# Side-chain swaps in a minibinder against an ArsR/SmtB transcription factor

A lone tyrosine, set on a strand among arginines and small helical residues, marked the site studied here. The target was a Streptomyces metalloregulator of the ArsR/SmtB transcription factor family, and the binder was a 71-residue minibinder.

Target sequence: MDAQQTRAAVAVLKALADPTRFTVLWELGRGERPVGELAELAGVQVAAVSQHLARLRSAGLVVSRREGTRIYYRAAGDHVRALLEDAFLVAGAVADSPGARRRPGPDA

Starting binder: NKLSREERKRYFELLLSLIQEFIKKFGGKPRSSNEFADAFTEAVAQVIDDDEVDDEFDQELYNQLSKIFLQ

The two are predicted to dock like this:
Amino acid sequence: MDAQQTRAAVAVLKALADPTRFTVLWELGRGERPVGELAELAGVQVAAVSQHLARLRSAGLVVSRREGTRIYYRAAGDHVRALLEDAFLVAGAVADSPGARRRPGPDA
Amino acid sequence: NKLSREERKRYFELLLSLIQEFIKKFGGKPRSSNEFADAFTEAVAQVIDDDEVDDEFDQELYNQLSKIFLQ
Repeated sequence: MDAQQTRAAVAVLKALADPTRFTVLWELGRGERPVGELAELAGVQVAAVSQHLARLRSAGLVVSRREGTRIYYRAAGDHVRALLEDAFLVAGAVADSPGARRRPGPDA
Repeated sequence: NKLSREERKRYFELLLSLIQEFIKKFGGKPRSSNEFADAFTEAVAQVIDDDEVDDEFDQELYNQLSKIFLQ
């Protein structure tokens, strides 16, 4: 893997390294949505989702389409959906490991 | 509230982008908060120029601009 490919892969992972941004992209993998609906689903203000969508678009993970005066966003393709599914698989494996459920601290 | 030079630049770029969206798409002002939210989101994409998200500043900017365009 050359340095350019490594930087591109890191940029994609950085774009996903935020719980709200991950949630927004996950919802877009399930269907097209306008920004107002994404704000409600993610439990944040429109201004915050707008910034998250700009970050995701810059990373190539979302696209938009206009229909009349409304704008709908969706995941850029099946490869994005596959990435998110793999992230959940990895998270599930981490959550099942003994160290993932143990907190640093004294006793029970 | 006193804006920094960089914040003032972002405000004016966003305002200009919103005016362009409204002229082209609505023939004027948006008719609903949903239409404003759509336009604001597209305008933000045009003026993003750093990697840091400042939710407090962005929320204030959204509020100020919505007062101008939604009455």

Every structure and binding outcome below was predicted, and none was measured. Each variant was compared with the template, meaning the best design up to that point, and all swaps were in the binder.

## D51I

The loop swap D51I reduced predicted binding. The aspartate had only grazed target R55, and the isoleucine variant could not be placed reliably on the target. Losing a negative charge near that arginine may have mattered, though so faint a contact explained little.

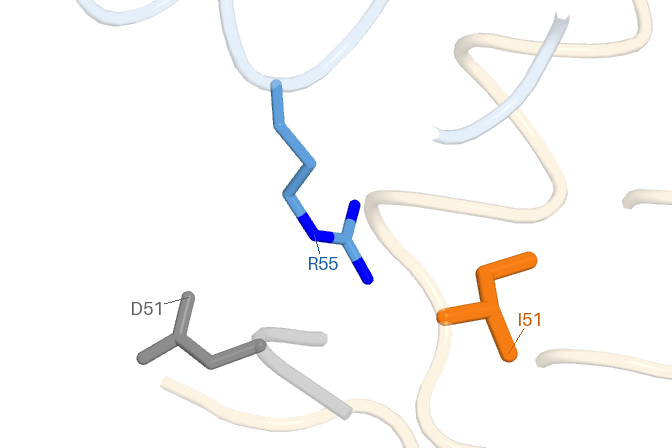
D51I overlaid on the template's pose beside target R55, with the old side chain gray, the new one orange and the target blue. Here and below, any dashes link polar atoms that lie close in one sampled model; the text follows the consensus of the predictions, so the two can differ.

## T41Y

With T41Y, in helix 2, predicted binding fell sharply. The threonine had nestled against target V35, S50 and Y73 and hydrogen-bonded to S50. No dependable complex emerged with tyrosine, whose ring was probably too large for that space.

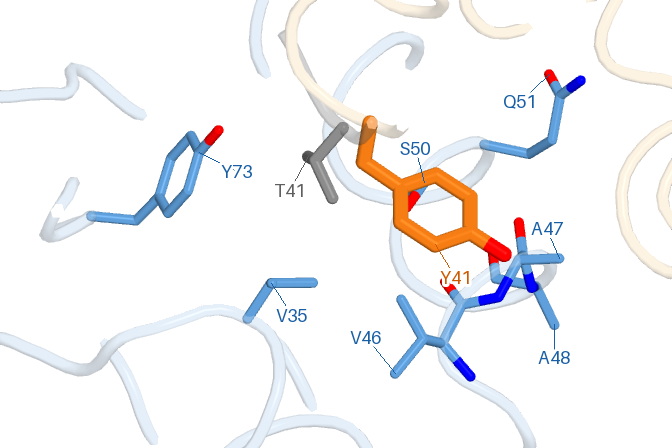
T41Y overlaid on the template's pose among target V35, S50 and Y73.

## V44T

V44T, a turn further along helix 2, left predicted binding essentially unchanged. Threonine, similar in shape to valine, lay against the same target residues, S50 and Q51. Binder D50 and E52 lost backbone hydrogen bonds to target R55 at no evident cost. The starting design remained the template.

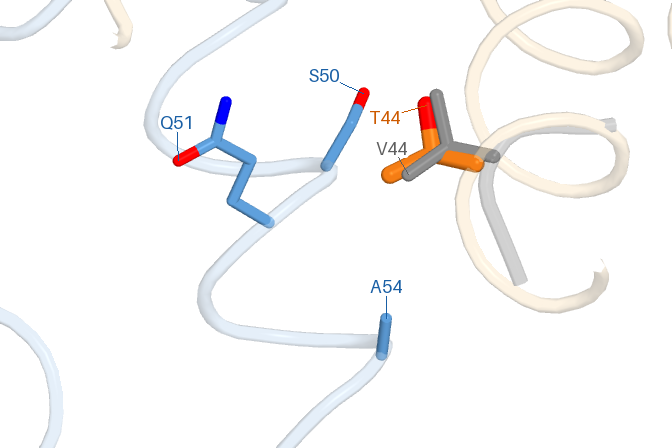
V44T beside target S50, Q51 and A54.

## A45V and E52Y

Together, A45V in helix 2 and E52Y in the following loop improved predicted binding. Alanine had scarcely reached target A54 and R57, whereas valine pressed against both and against L53. The tyrosine kept the backbone hydrogen bond to target R55 and added contact with Q51. Binder V44 drew away from target Q51, and binder I48 from R55. The new packing plausibly outweighed those losses, but neither swap could be credited alone. Both entered the template.

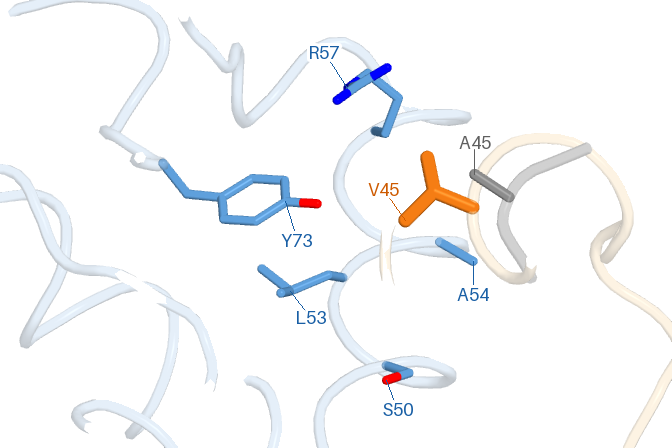
A45V facing target L53, A54 and R57.

## E42R

Reversing a helix 2 charge with E42R greatly reduced predicted binding. The glutamate had formed a salt bridge with target R57, hydrogen-bonded to Y73 and rested against I71 and Y73. Arginine gave no reliable binding geometry, likely because attraction to R57 became repulsion.

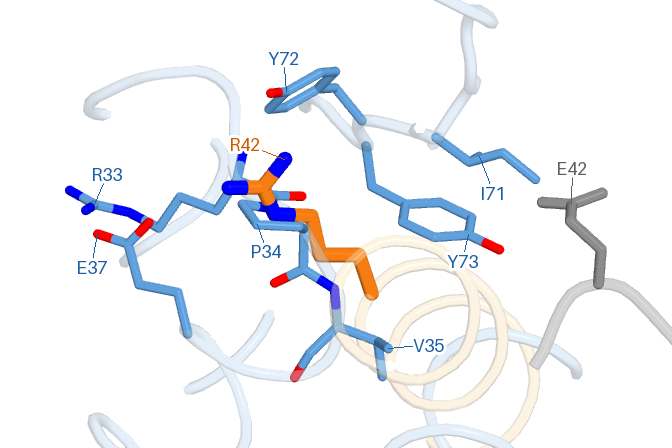
E42R overlaid on the template's pose near target V35, I71 and Y73.

## E35R

Predicted binding dropped steeply with E35R, earlier in the same helix. The glutamate had touched target T69 and hydrogen-bonded to it, and the variant had no convincing placement. An arginine side chain cannot replace a hydrogen-bond acceptor, and nearby target R70 may also have repelled it.

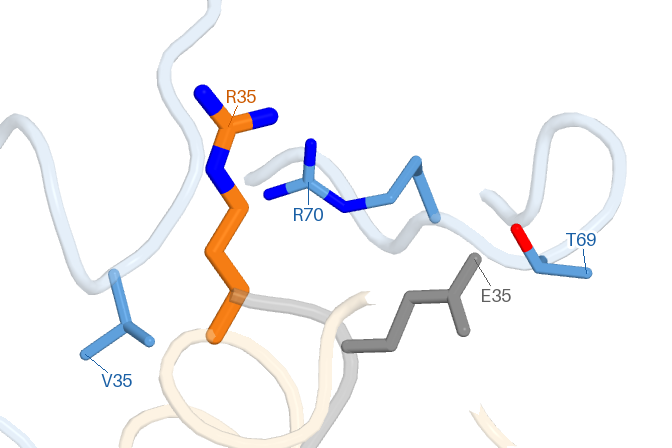
E35R overlaid on the template's pose near target V35, T69 and R70.

## D58V

In helix 3, D58V improved predicted binding. Valine gave up the aspartate's hydrogen bond to target Q51 but kept touching that residue and reached A47. Elsewhere, binder F26 met target G68, binder D38 settled against R70, and binder D51 formed a salt bridge with R55. A small nonpolar group may have been easier to bury here than a charge. This variant became the template.

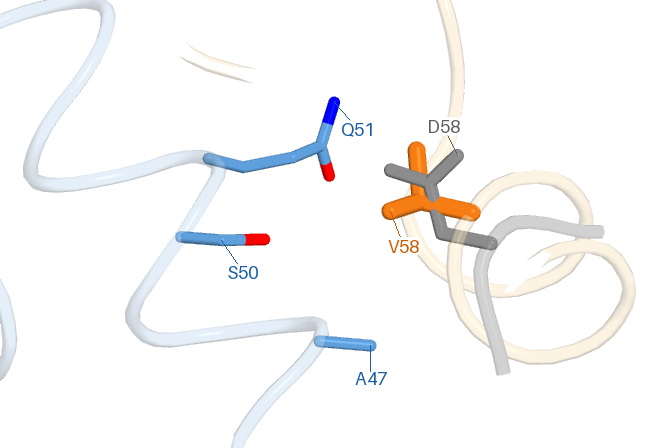
D58V beside target A47, S50 and Q51.

## Y62R

The helix 3 swap Y62R reduced predicted binding by a wide margin. The tyrosine had covered target V46 and A47, and with arginine the complex was no longer predicted with confidence. A flexible, charged side chain was presumably a poor cover for that nonpolar patch.

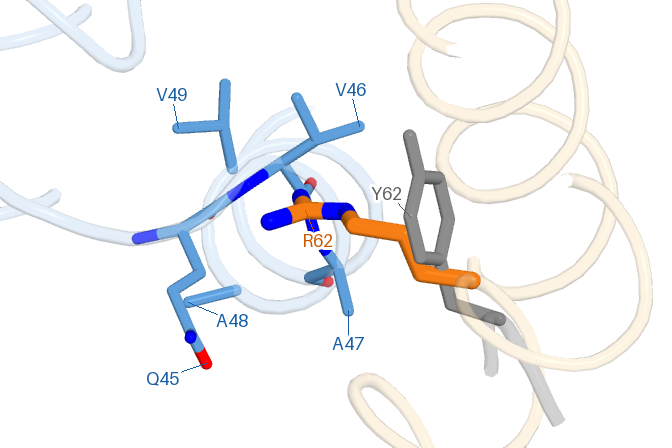
Y62R overlaid on the template's pose by target Q45, V46 and A47.

## K25R, F26Y and V45A

Combining the loop swaps K25R and F26Y with V45A in helix 2 reduced predicted binding. Position 25 still held a positive charge near target R66. The phenylalanine had lain across target R66, G68 and T69, but tyrosine merely brushed T69. Alanine surrendered most of the valine's contact with target L53, A54 and R57. Binder D51 also lost its salt bridge, and V58 its contact with target A47. Thinner packing was a plausible cause, though no single swap could be blamed.

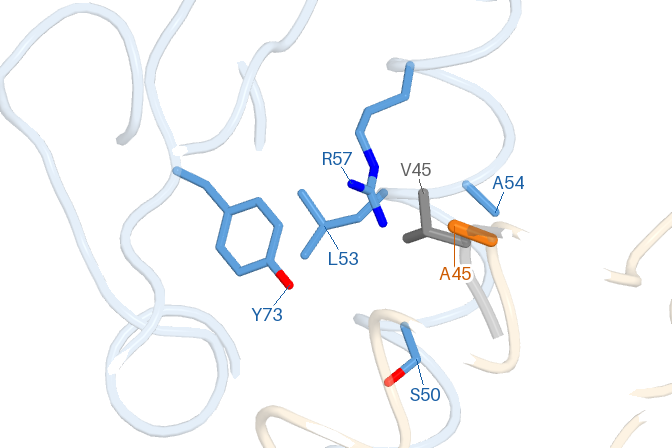
V45A opposite target L53, A54 and R57.

## I23F, V45A and D55A

Predicted binding improved when I23F, V45A and D55A were made together, one in each helix. The isoleucine had made no lasting target contact, while phenylalanine reached target T69, as neighboring binder F22 now did too. Position 45 again lost packing, and position 55 went from grazing target Q51 and R55 to grazing only Q51.

Binder D50 gained a salt bridge with target R55, and binder K25 no longer sat near the like charge of R66, although binder F26 and V58 lost touch with target R66 and A47, respectively. The gains may have offset the smaller side chain at 45, but the swaps were not separated. All three were carried forward.

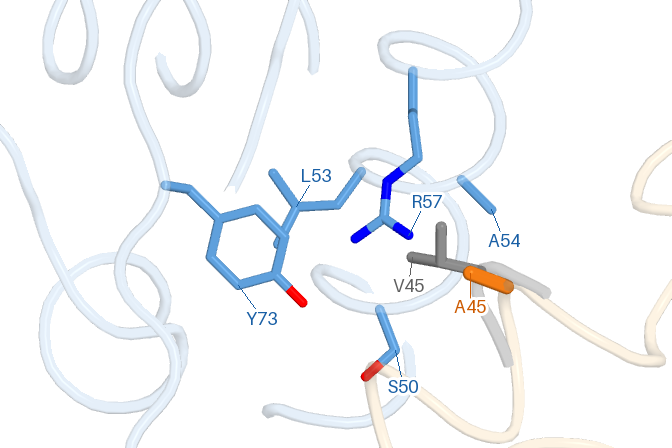
V45A with target S50, L53, A54, R57 and Y73.

## V44L

V44L made no appreciable difference to predicted binding, and the template kept its valine. The longer leucine touched target Q51 as well as S50. Meanwhile binder A37 and F40 parted from target V46 and A47, respectively, and binder D50 lost its salt bridge, so gains and losses may have cancelled.

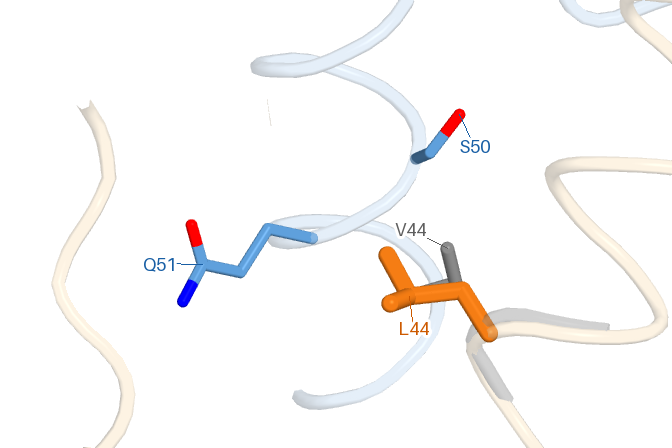
V44L beside target S50 and Q51.

## F40I

A large reduction in predicted binding followed F40I in helix 2. The phenylalanine had rested on target A47 and S50, whereas isoleucine held no consistent contact. Being hydrophobic was apparently not enough without the ring's reach and shape.

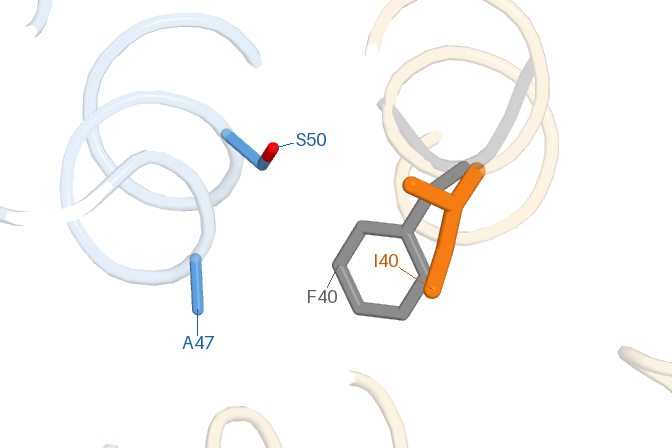
F40I opposite target A47 and S50.

## K9E, K25R and N34D

The variant carrying K9E, K25R and N34D showed reduced predicted binding. Position 9, in helix 1, had no stable target contact before or after. The loop arginine brought positive charge back near target R66. In helix 2, the aspartate leaned on target R70, which asparagine had only skimmed.

Binder F22 lost its hold on target R66 and T69. That loss and the repulsion may have outweighed the new contacts, which included a salt bridge from binder E42 to R66.

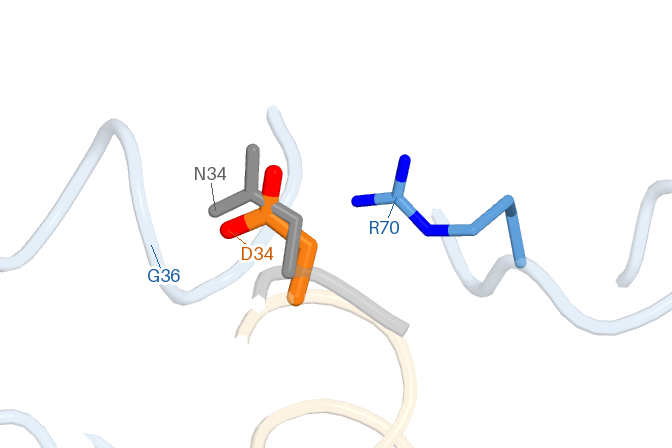
N34D near target G36 and R70.

## F40Y, D50Q and Q59H

Made together, F40Y, D50Q and Q59H strongly reduced predicted binding. Tyrosine kept contact with target S50 but lost A47. The loop glutamine retained the backbone hydrogen bond to target R55 and gained contacts with Q51 and A54, but could not form the salt bridge. In helix 3, histidine stayed against target A47 and hydrogen-bonded to Q45. Binder V44 left target S50, and binder V53 lost its backbone hydrogen bond to Q51. The new polar contacts seemingly did not repay these losses, though each swap's share was unknown.

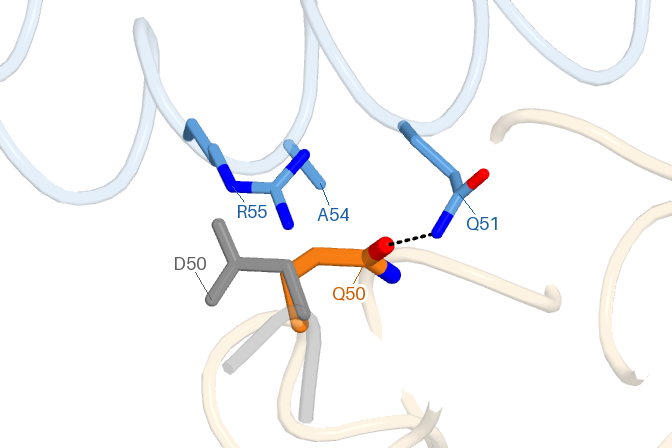
D50Q beside target Q51, A54 and R55.

## D38Y and F40N

Predicted binding was much reduced by the helix 2 pair D38Y and F40N. The aspartate had lain against target R70 and I71, with a salt bridge to the first and a hydrogen bond to the backbone of the second. The variant lacked both that charge and the ring at 40, and either loss could explain why it found no trustworthy pose.

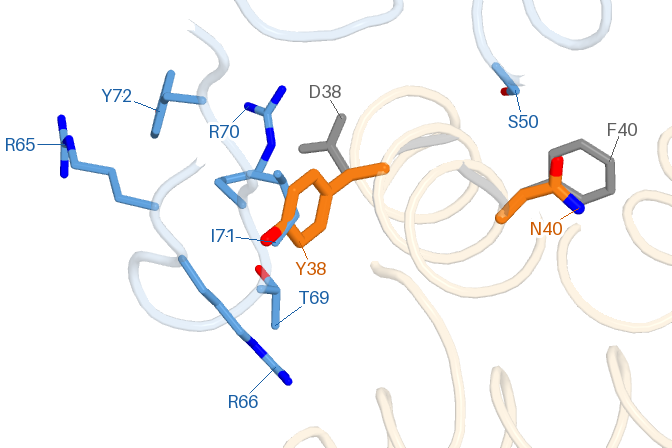
D38Y and F40N overlaid on the template's pose near target S50, R70 and I71.

## F22D and V58Q

F22D in helix 1, paired with V58Q in helix 3, reduced predicted binding severely. The phenylalanine had spread over target R66, T69 and I71, with a backbone hydrogen bond to R66, whereas aspartate offered only a salt bridge to R66. At 58, contact shifted from target Q51 to A47. Binder T41 and A45 gained some packing, but F26 left target G68 and binder D50 lost its salt bridge. Lost nonpolar contact was a likely cause, although the two swaps could not be disentangled.

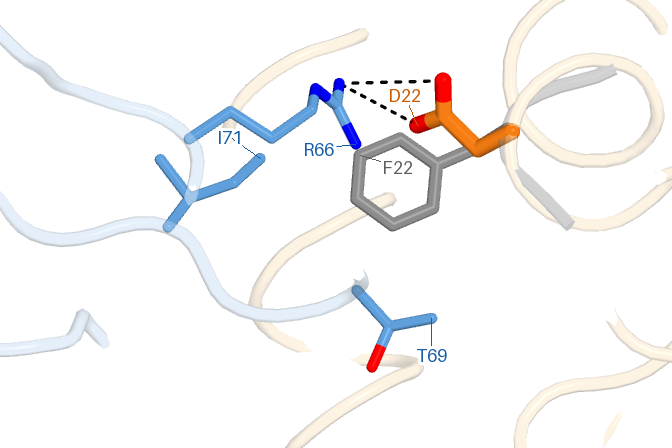
F22D beside target R66, T69 and I71.

## The resulting design

The best design was the template formed by I23F, V45A and D55A. It differed from the start by I23F, E52Y, D55A and D58V, since position 45 had returned to alanine. Its predicted binding was greatly improved over the start, and its interface was modelled with confidence.

Final binder: NKLSREERKRYFELLLSLIQEFFKKFGGKPRSSNEFADAFTEAVAQVIDDDYVDAEFVQELYNQLSKIFLQ

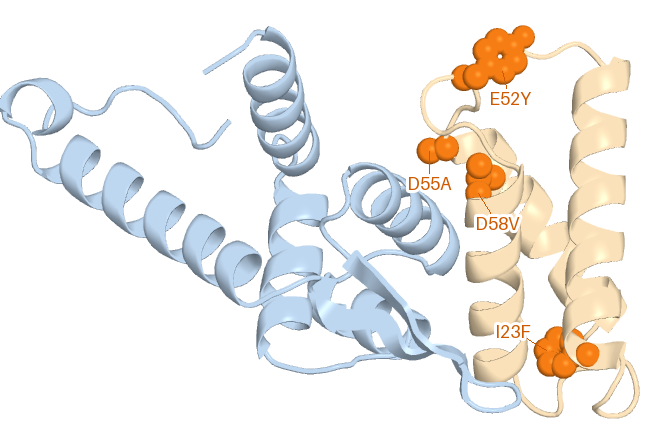
The final complex, with the target pale blue, the binder pale orange and the side chains that differ from the start as orange spheres.

## What this target wanted

The predictions favored an interface built on binder helix 2. It called for acids at 35, 38 and 42, facing target T69, R70 and the R57 and Y73 pair, respectively. It also called for phenylalanine at 40, over target A47 and S50, and a small threonine at 41. Position 44 accepted valine, threonine or leucine, and improved variants carried either valine or alanine at 45.

Around that core, the favored design set phenylalanines at 22, 23 and 26 against the target stretch from R66 to I71, and aspartate at 50 against target R55, though these positions were only changed in combinations. Single swaps supported valine over aspartate at 58, beside target Q51, and tyrosine over arginine at 62, on target V46 and A47.

The predictions argued against arginine at binder positions 35, 42 and 62, a bulky ring at 41 and loss of the ring at 40. More tentatively, they also disfavored bringing positive charge close to target R66.